The target is a DUF1902 domain-containing protein from Oxalobacteraceae: MNVSDIELRAWTQIALTSHITPRVRSISIDTDMPSNNMLFRVYSDGALHESALEALNCAVTEIQAGLGCNVKEEYIDLPEPEPMSYLRLVVYARCEDAWVNRDA

The starting binder is a nanobody, numbered sequentially along its chain: QVQLQESGGGLVQPGGSLRLSCAASGFTGESLEDNWVRQAPEKGLEWVSAILTEFGRTYYKDSVKGRFTVSRDNAKNTLYLQMNSLKPEDAAQYYCAKLVDDGGRAKYYRGQGTQVTVSS

All structures and effects on binding described here are computer predictions, and none has been measured.

Problem: The starting nanobody is the first template, the design to beat. Its Glu33, in CDR1, forms a salt bridge with target Arg41 and a hydrogen bond to Ser85, while its Phe55, in CDR2, lies against target Asp30, Thr31, Asp32 and Leu39. What happens on mutating Glu33 to Tyr and Phe55 to His?

Solution: The pair is predicted to weaken binding, so the template stays. The mutant has no reliable pose on the target. Losing the charge that pairs with target Arg41 could be responsible, as could the smaller, more polar ring at position 55.

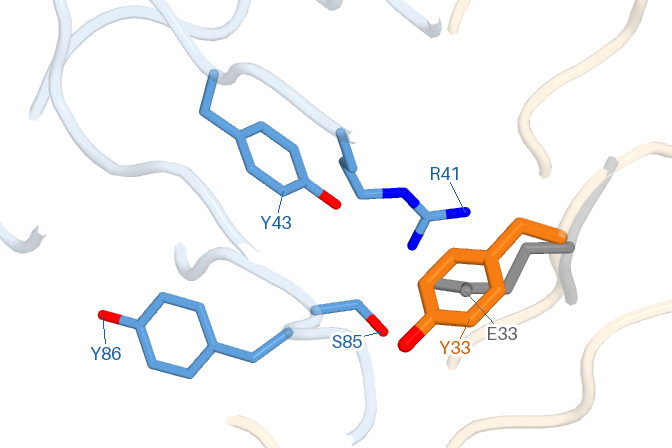
Glu33 to Tyr, overlaid on the template's pose near target Arg41 and Ser85, with the old side chain gray, the new one orange and target residues blue. The close-ups each come from a single predicted structure, whose polar contacts are dashed; some don't hold up in repeat predictions, and the text doesn't count them.

Problem: Binder Ala106, in CDR3, touches target Ile76 and shares a backbone hydrogen bond with Tyr75. What if Ala106 to Gly accompanies Phe55 to Trp, on the target's Asp30 to Asp32 strand?

Solution: This is predicted to strengthen binding, and the mutant becomes the template. Trp55 keeps the old ring's contacts and also reaches target Asn37. Gly106 gives up target Ile76 but retains the backbone bond, and binder Arg105 gains a salt bridge to target Asp77. A broader ring and a more pliable loop may both help.

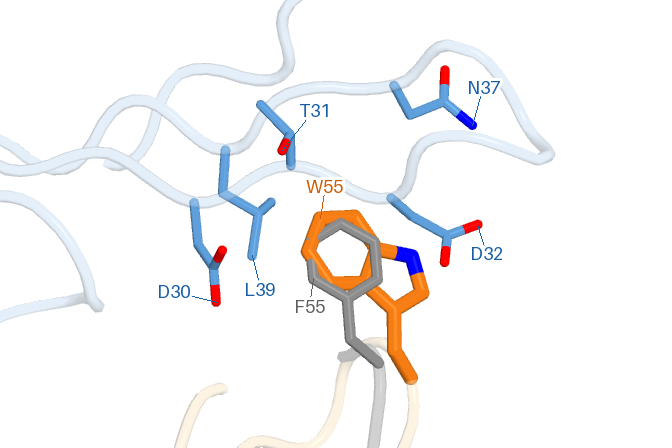
Phe55 to Trp beside target Asp30, Thr31, Asp32, Asn37 and Leu39.

Problem: Binder Glu30 only grazes target Lys72, while binder Leu99 rests on target Ile76. How do Glu30 to Arg and Leu99 to Trp fare?

Solution: They are predicted to weaken binding greatly and are dropped. No dependable pose emerges. Arginine may be repelled by target Lys72, or tryptophan may be too bulky for the space beside Ile76.

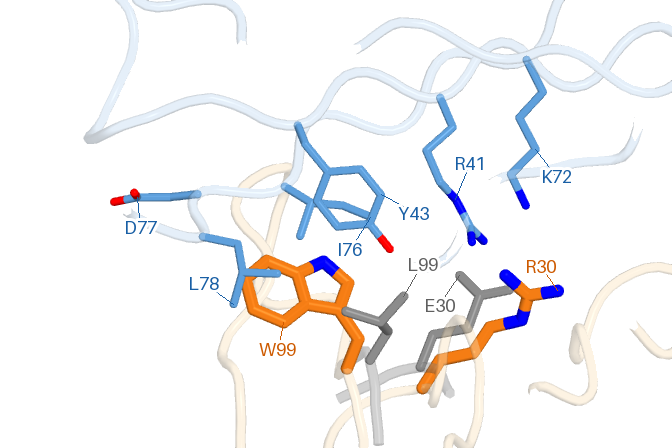
Leu99 to Trp and Glu30 to Arg, with target Tyr43, Lys72 and Ile76.

Problem: Binder Trp55 covers target Asp30 to Asp32, Asn37 and Leu39. Nearby, binder Arg57 forms salt bridges with both aspartates and a hydrogen bond to the target's Thr31 backbone, though it sits close to the positive target Arg88. What follows from Trp55 to Glu with Arg57 to Asn?

Solution: Predicted binding weakens sharply, and the template stands. The mutant cannot be placed with confidence. It adds a negative charge and removes a positive one beside an acidic patch, which probably turns attraction into repulsion.

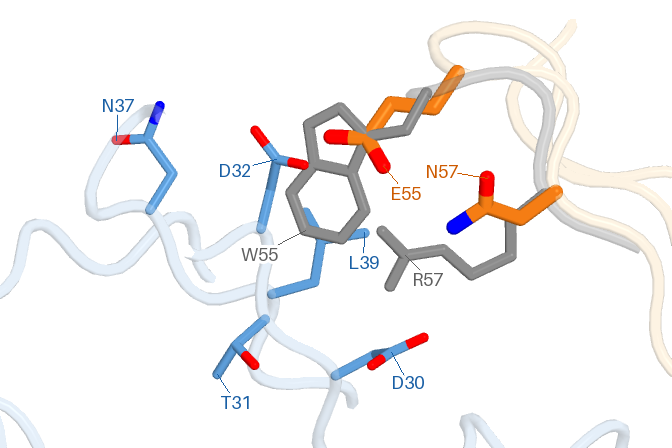
Trp55 to Glu and Arg57 to Asn, overlaid on the template's pose near target Asp30 and Asp32.

Problem: At that same acidic patch, what about Trp55 to Gln and Arg57 to Lys?

Solution: These too are predicted to weaken binding greatly, leaving the pose uncertain and the template unchanged. Preserving charge is apparently not enough. The ring's surface, arginine's forked hydrogen-bonding tip, or both may be needed.

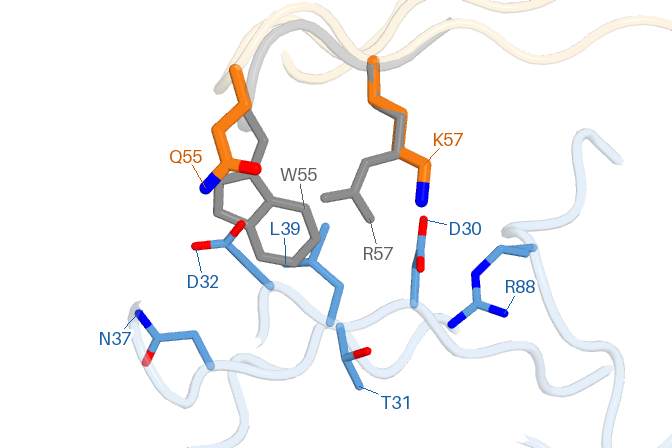
Trp55 to Gln and Arg57 to Lys, overlaid on the template's pose near target Asp30, Asp32 and Leu39.

Problem: What does Trp55 to Leu do alone, where the ring spans target Asp30 to Asp32, Asn37 and Leu39?

Solution: It is predicted to weaken binding severely and is set aside. There is no trustworthy pose, but the loss can be assigned to position 55. Leucine is hydrophobic too, so the site seems to call for a broad, flat shape as well.

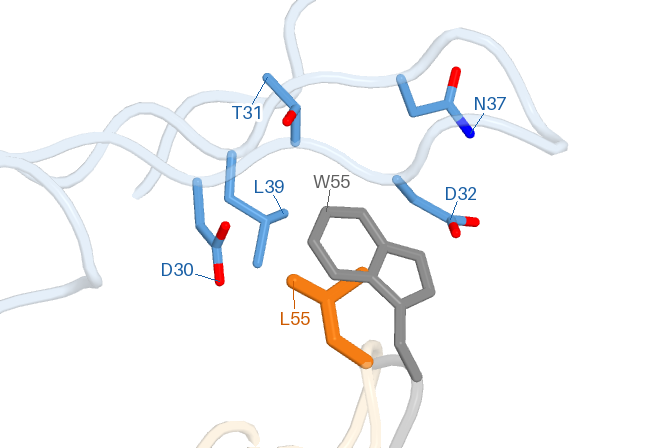
Trp55 to Leu beside target Asp30, Asp32, Asn37 and Leu39.

Problem: Binder Arg57 pairs with target Asp30 and Asp32, and binder Gly106 bonds to the backbone of target Tyr75. What comes of Arg57 to Lys with Gly106 to Pro?

Solution: Weaker binding is predicted, and neither mutation is kept. The pose is unresolved. Proline restricts the loop and has no backbone NH to donate, while lysine may bridge the aspartates less well.

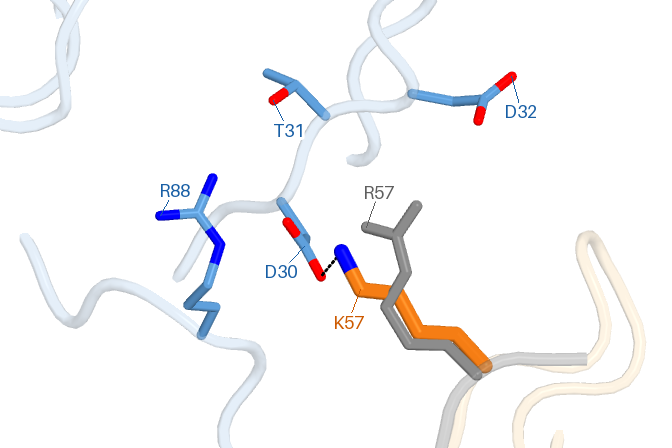
Arg57 to Lys near target Asp30, Thr31, Asp32 and Arg88.

Problem: Binder Leu32 just brushes target Glu74. How does Leu32 to Tyr do alongside Gly106 to Asn, at the backbone link to target Tyr75?

Solution: The combination is predicted to weaken binding, so the template holds. Tyr32 still makes little contact, and Asn106 bonds to the target's Tyr75 backbone. Binder Trp55 picks up target Met38, but binder Arg105 loses its salt bridge to target Asp77, which may be the greater cost.

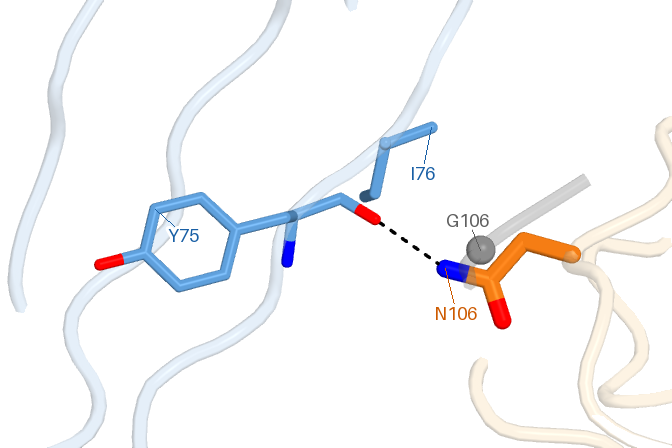
Gly106 to Asn beside target Tyr75 and Ile76.

Problem: In CDR3, Leu99 leans on target Ile76, whereas binder Asp102 has no lasting contact with the target. What is the effect of Leu99 to Ile and Asp102 to Thr?

Solution: They are predicted to strengthen binding greatly, giving a new template. Ile99 touches target Tyr43 as well as Ile76, and binder Arg57 is no longer close to target Arg88. Thr102 still has no steady partner. Isoleucine's branching may fit this surface better, although an indirect contribution from Thr102 cannot be excluded.

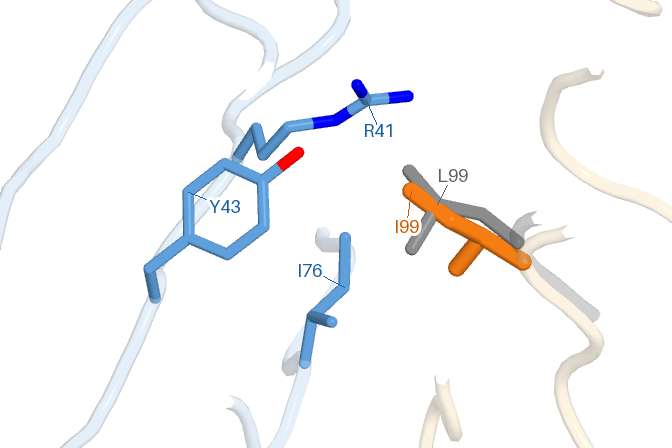
Leu99 to Ile among target Arg41, Tyr43 and Ile76.

Problem: Binder Tyr108, also in CDR3, sits against target Leu78. What does Tyr108 to Leu bring?

Solution: Predicted binding strengthens, and this mutant takes over as the template. Leu108 still meets target Leu78, and binder Arg105 now also nestles against target Asp77. A smaller aliphatic side chain may keep the hydrophobic contact while letting the loop settle closer.

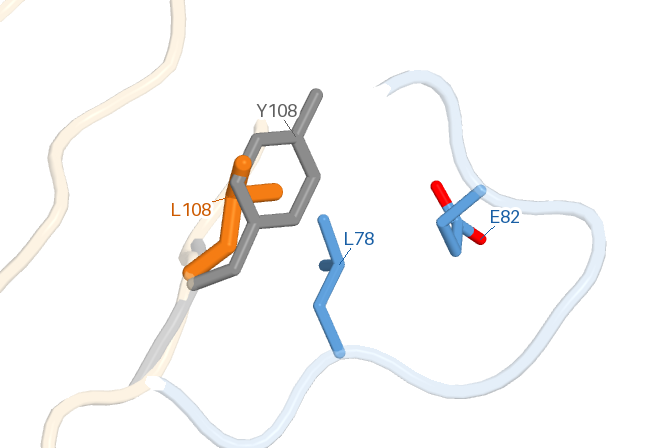
Tyr108 to Leu near target Leu78 and Glu82.

Problem: Binder Trp55 now covers target Asp30 to Asp32 and Asn37 to Leu39, and binder Gly106 makes backbone bonds with target Tyr75 and Asp77. What happens with Trp55 to Phe and Gly106 to Ala?

Solution: Restoring these starting residues is predicted to weaken binding greatly, so the template is retained. Phe55 misses target Asp30 and Met38. Ala106 keeps the backbone bonds and touches target Ile76, but binder Arg105 lets go of target Asp77, and binder Arg57 again approaches target Arg88. Reduced coverage and poorer charge pairing may both contribute.

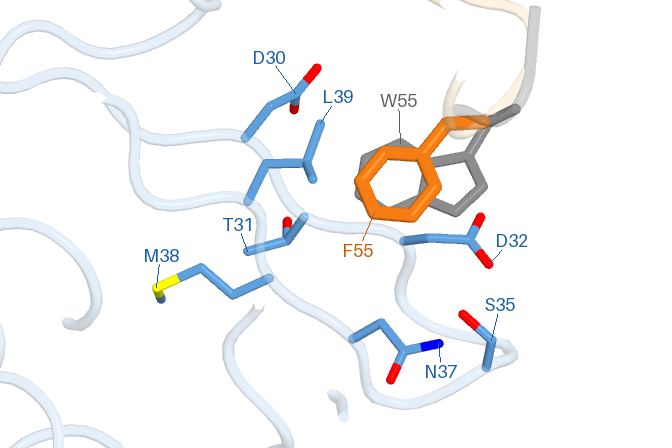
Trp55 to Phe beside target Asp30, Asp32, Met38 and Leu39.

Problem: Binder Lys107 makes only glancing contact with target Asp77. How does Lys107 to Pro turn out?

Solution: This single mutation is predicted to weaken binding sharply and is discarded. With no credible pose and little side-chain contact to lose, the backbone is the likely cause. Proline may distort the stretch where neighbouring Gly106 pairs with the target's strand.

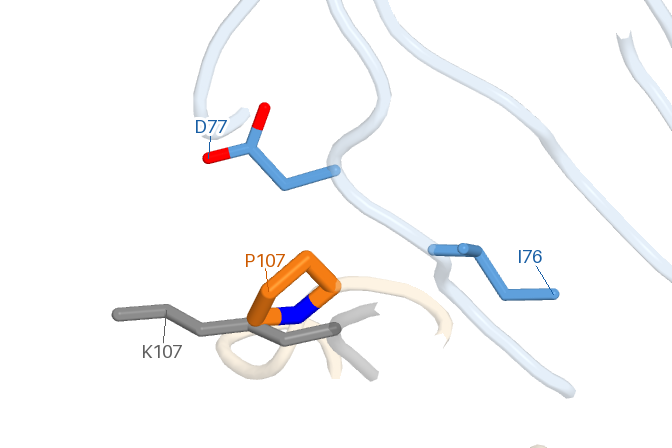
Lys107 to Pro near target Ile76 and Asp77.

Problem: Binder Leu108 contacts target Leu78, and binder Trp55 reaches from target Asp30 across to Met38 and Leu39. What if Trp55 to Phe is combined with Leu108 to Tyr?

Solution: Much weaker binding is predicted, and the template stays. Tyr108 still meets target Leu78, but Phe55 again loses target Asp30 and Met38. Binder Leu52 gains target Leu39, while binder Arg57 nears target Arg88. The loss is larger than the earlier gain at position 108 alone, suggesting that tryptophan outdoes phenylalanine even with Gly106 present.

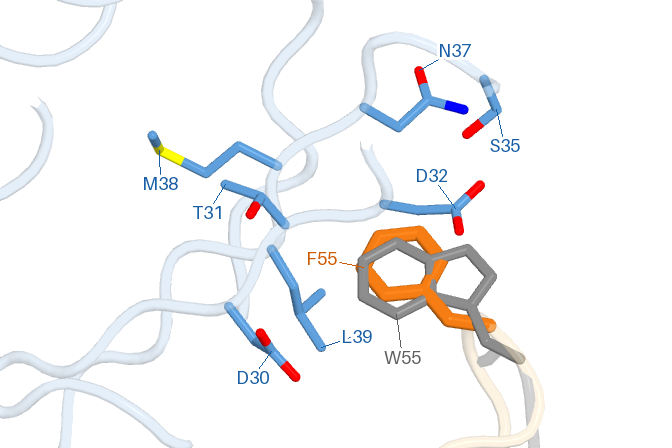
Trp55 to Phe facing target Asp30 to Asp32 and Asn37 to Leu39.

Problem: Binder Tyr59, in CDR2, hydrogen-bonds to target Asp30 and lies against Leu87 and Arg88. What does Tyr59 to Arg do?

Solution: It is predicted to leave binding about the same, so the template keeps tyrosine. Arg59 still touches target Leu87 and bonds to Ser85 and the Tyr86 backbone. Binder Asn35 gains a bond to target Ser85, and binder Leu52 meets target Leu39. However, Arg59 sits near target Arg41 and binder Arg57 near target Arg88, while binder Arg57 and Arg105 lose their packing against the target's aspartates. Gains and losses plausibly cancel.

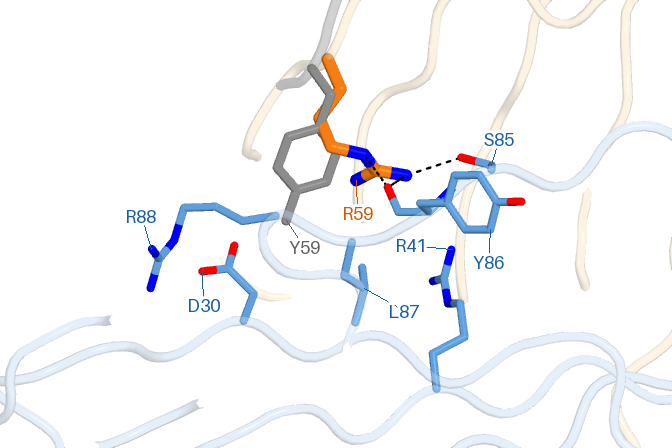
Tyr59 to Arg among target Asp30, Arg41, Ser85 and Leu87.

Problem: Binder Arg57 forms salt bridges with target Asp30 and Asp32, as binder Arg105 does with target Asp77. What results from Arg57 to Gly and Arg105 to Gly?

Solution: The pair is predicted to weaken binding greatly and is not kept. Gly57 has no persistent contact, Gly105 merely skims target Tyr75, and binder Tyr59 loses target Leu87. The missing salt bridges are the likely cause, though each arginine's share is unknown.

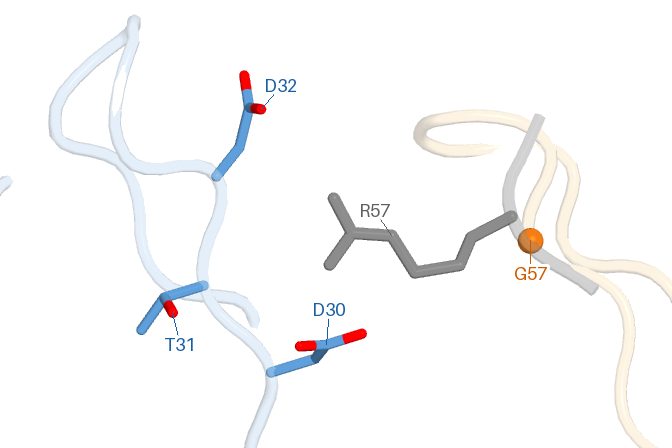
Arg57 to Gly beside target Asp30, Thr31 and Asp32.

Problem: Several target residues under binder Trp55 are polar, including Thr31 and Asn37. How does Trp55 to Asn fare there?

Solution: Predicted binding weakens steeply, and tryptophan stays. No convincing pose is found. As with leucine, a small side chain probably cannot cover this patch, even one able to form hydrogen bonds.

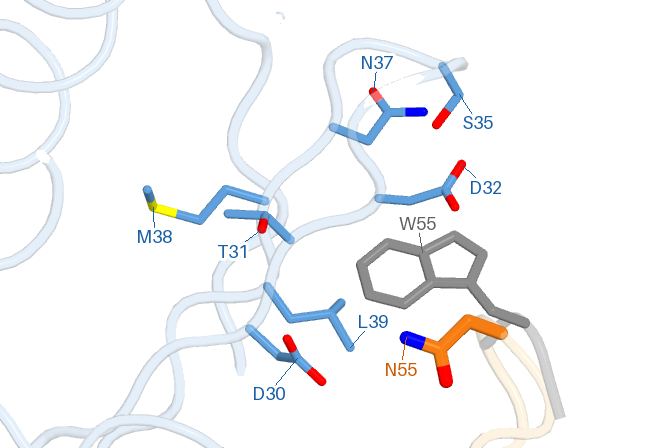
Trp55 to Asn, overlaid on the template's pose near target Thr31, Asn37 and Leu39.

Problem: What about Trp55 to Ser on that patch, together with Leu108 to Asp against target Leu78?

Solution: This mutant is predicted to weaken binding greatly and is dropped, its pose undetermined. Serine removes nearly all the ring's surface, and aspartate puts a charge beside a hydrophobic partner, so either could hurt.

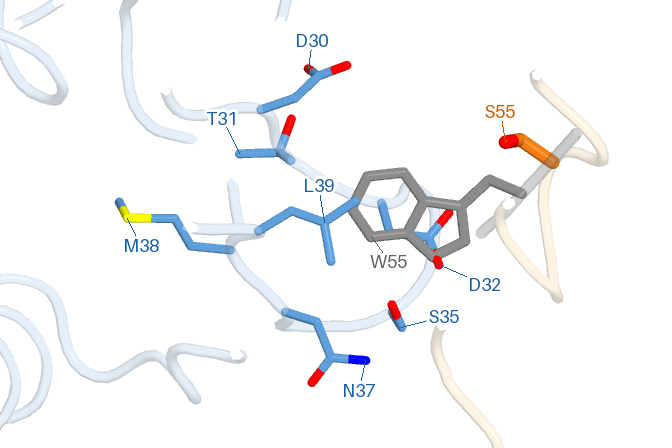
Trp55 to Ser beside target Asp32, Asn37 and Leu39.

Problem: Binder Leu52, in CDR2, rests on target Leu87. What follows from Leu52 to Val, with Trp55 to Gln over target Asp30 to Asp32?

Solution: The prediction is far weaker binding, so the template remains. The binder's placement is unclear. Losing the ring could suffice, given the single mutants at position 55, so little can be concluded about valine.

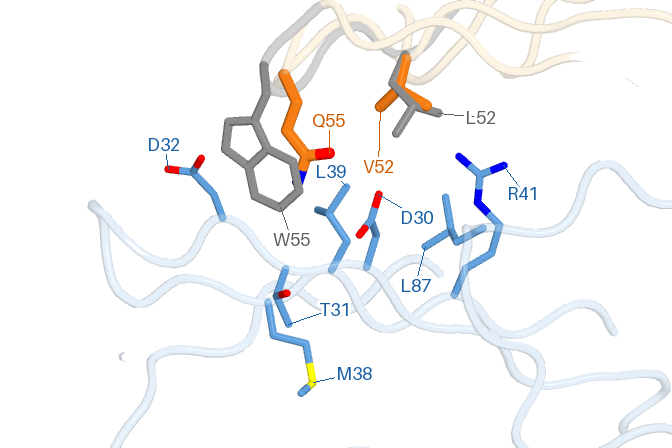
Trp55 to Gln and Leu52 to Val, overlaid on the template's pose near target Asp32, Leu39 and Leu87.

Problem: At those same contacts, what is the effect of Leu52 to Lys and Trp55 to Asn?

Solution: They are predicted to weaken binding greatly, with no settled pose, and neither is carried forward. Lys52 might be repelled by target Arg41, but Asn55 already causes a large loss by itself.

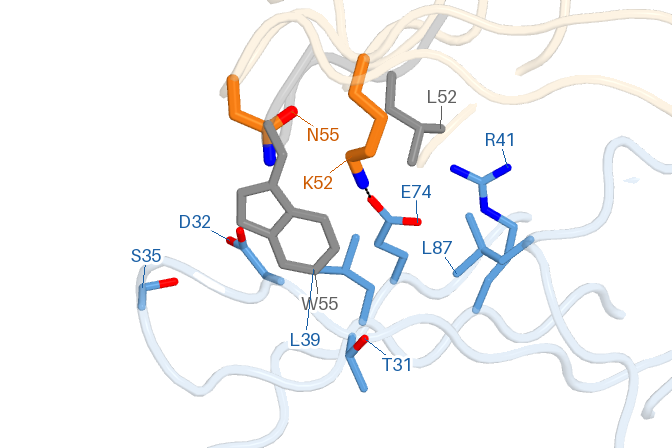
Trp55 to Asn and Leu52 to Lys, with target Asp32, Leu39, Arg41 and Leu87.

The best design overall carries Phe55 to Trp, Leu99 to Ile, Asp102 to Thr, Ala106 to Gly and Tyr108 to Leu. Its interface is modelled with confidence, and it is predicted to bind far more strongly than the starting nanobody.

Its sequence is: QVQLQESGGGLVQPGGSLRLSCAASGFTGESLEDNWVRQAPEKGLEWVSAILTEWGRTYYKDSVKGRFTVSRDNAKNTLYLQMNSLKPEDAAQYYCAKIVDTGGRGKLYRGQGTQVTVSS

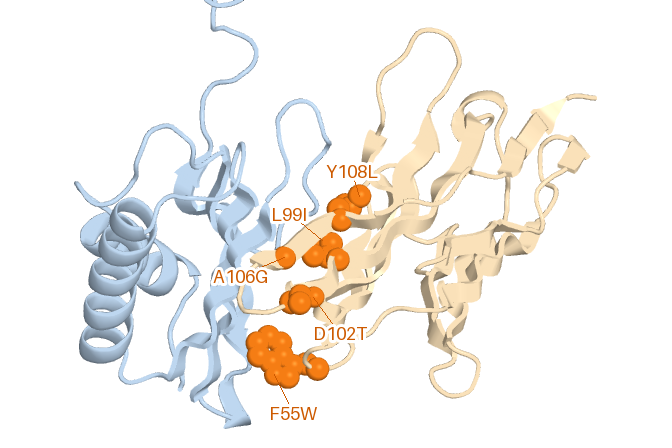
The whole final complex, with the target pale blue, the binder pale orange and the side chains that differ from the start as orange spheres.

In CDR2, the predictions favor a large, flat ring at position 55, with tryptophan the best of those tried, spread over target Asp30 to Asp32 and Asn37 to Leu39. Beside it they favor Arg57 to pair with the aspartates, although that residue is never mutated alone. Position 59 accepts either tyrosine or arginine.

In CDR3, they favor medium-sized hydrophobic side chains: Ile99, introduced together with Thr102, against target Tyr43 and Ile76, and Leu108 against target Leu78. The better designs also have Gly106 paired with the target's backbone and Arg105 reaching target Asp77. Around these loops, the best design retains salt bridges from binder Glu33 to target Arg41 and from binder Arg110 to target Glu82, plus framework contacts from Leu45 and Trp47 to target Pro83 and Ser85.

The clearest things to avoid, by these predictions, are a smaller side chain at position 55 and proline at 107. The paired mutations also caution against removing the binder's salt-bridging residues, or placing great bulk at 99 or a negative charge at 108.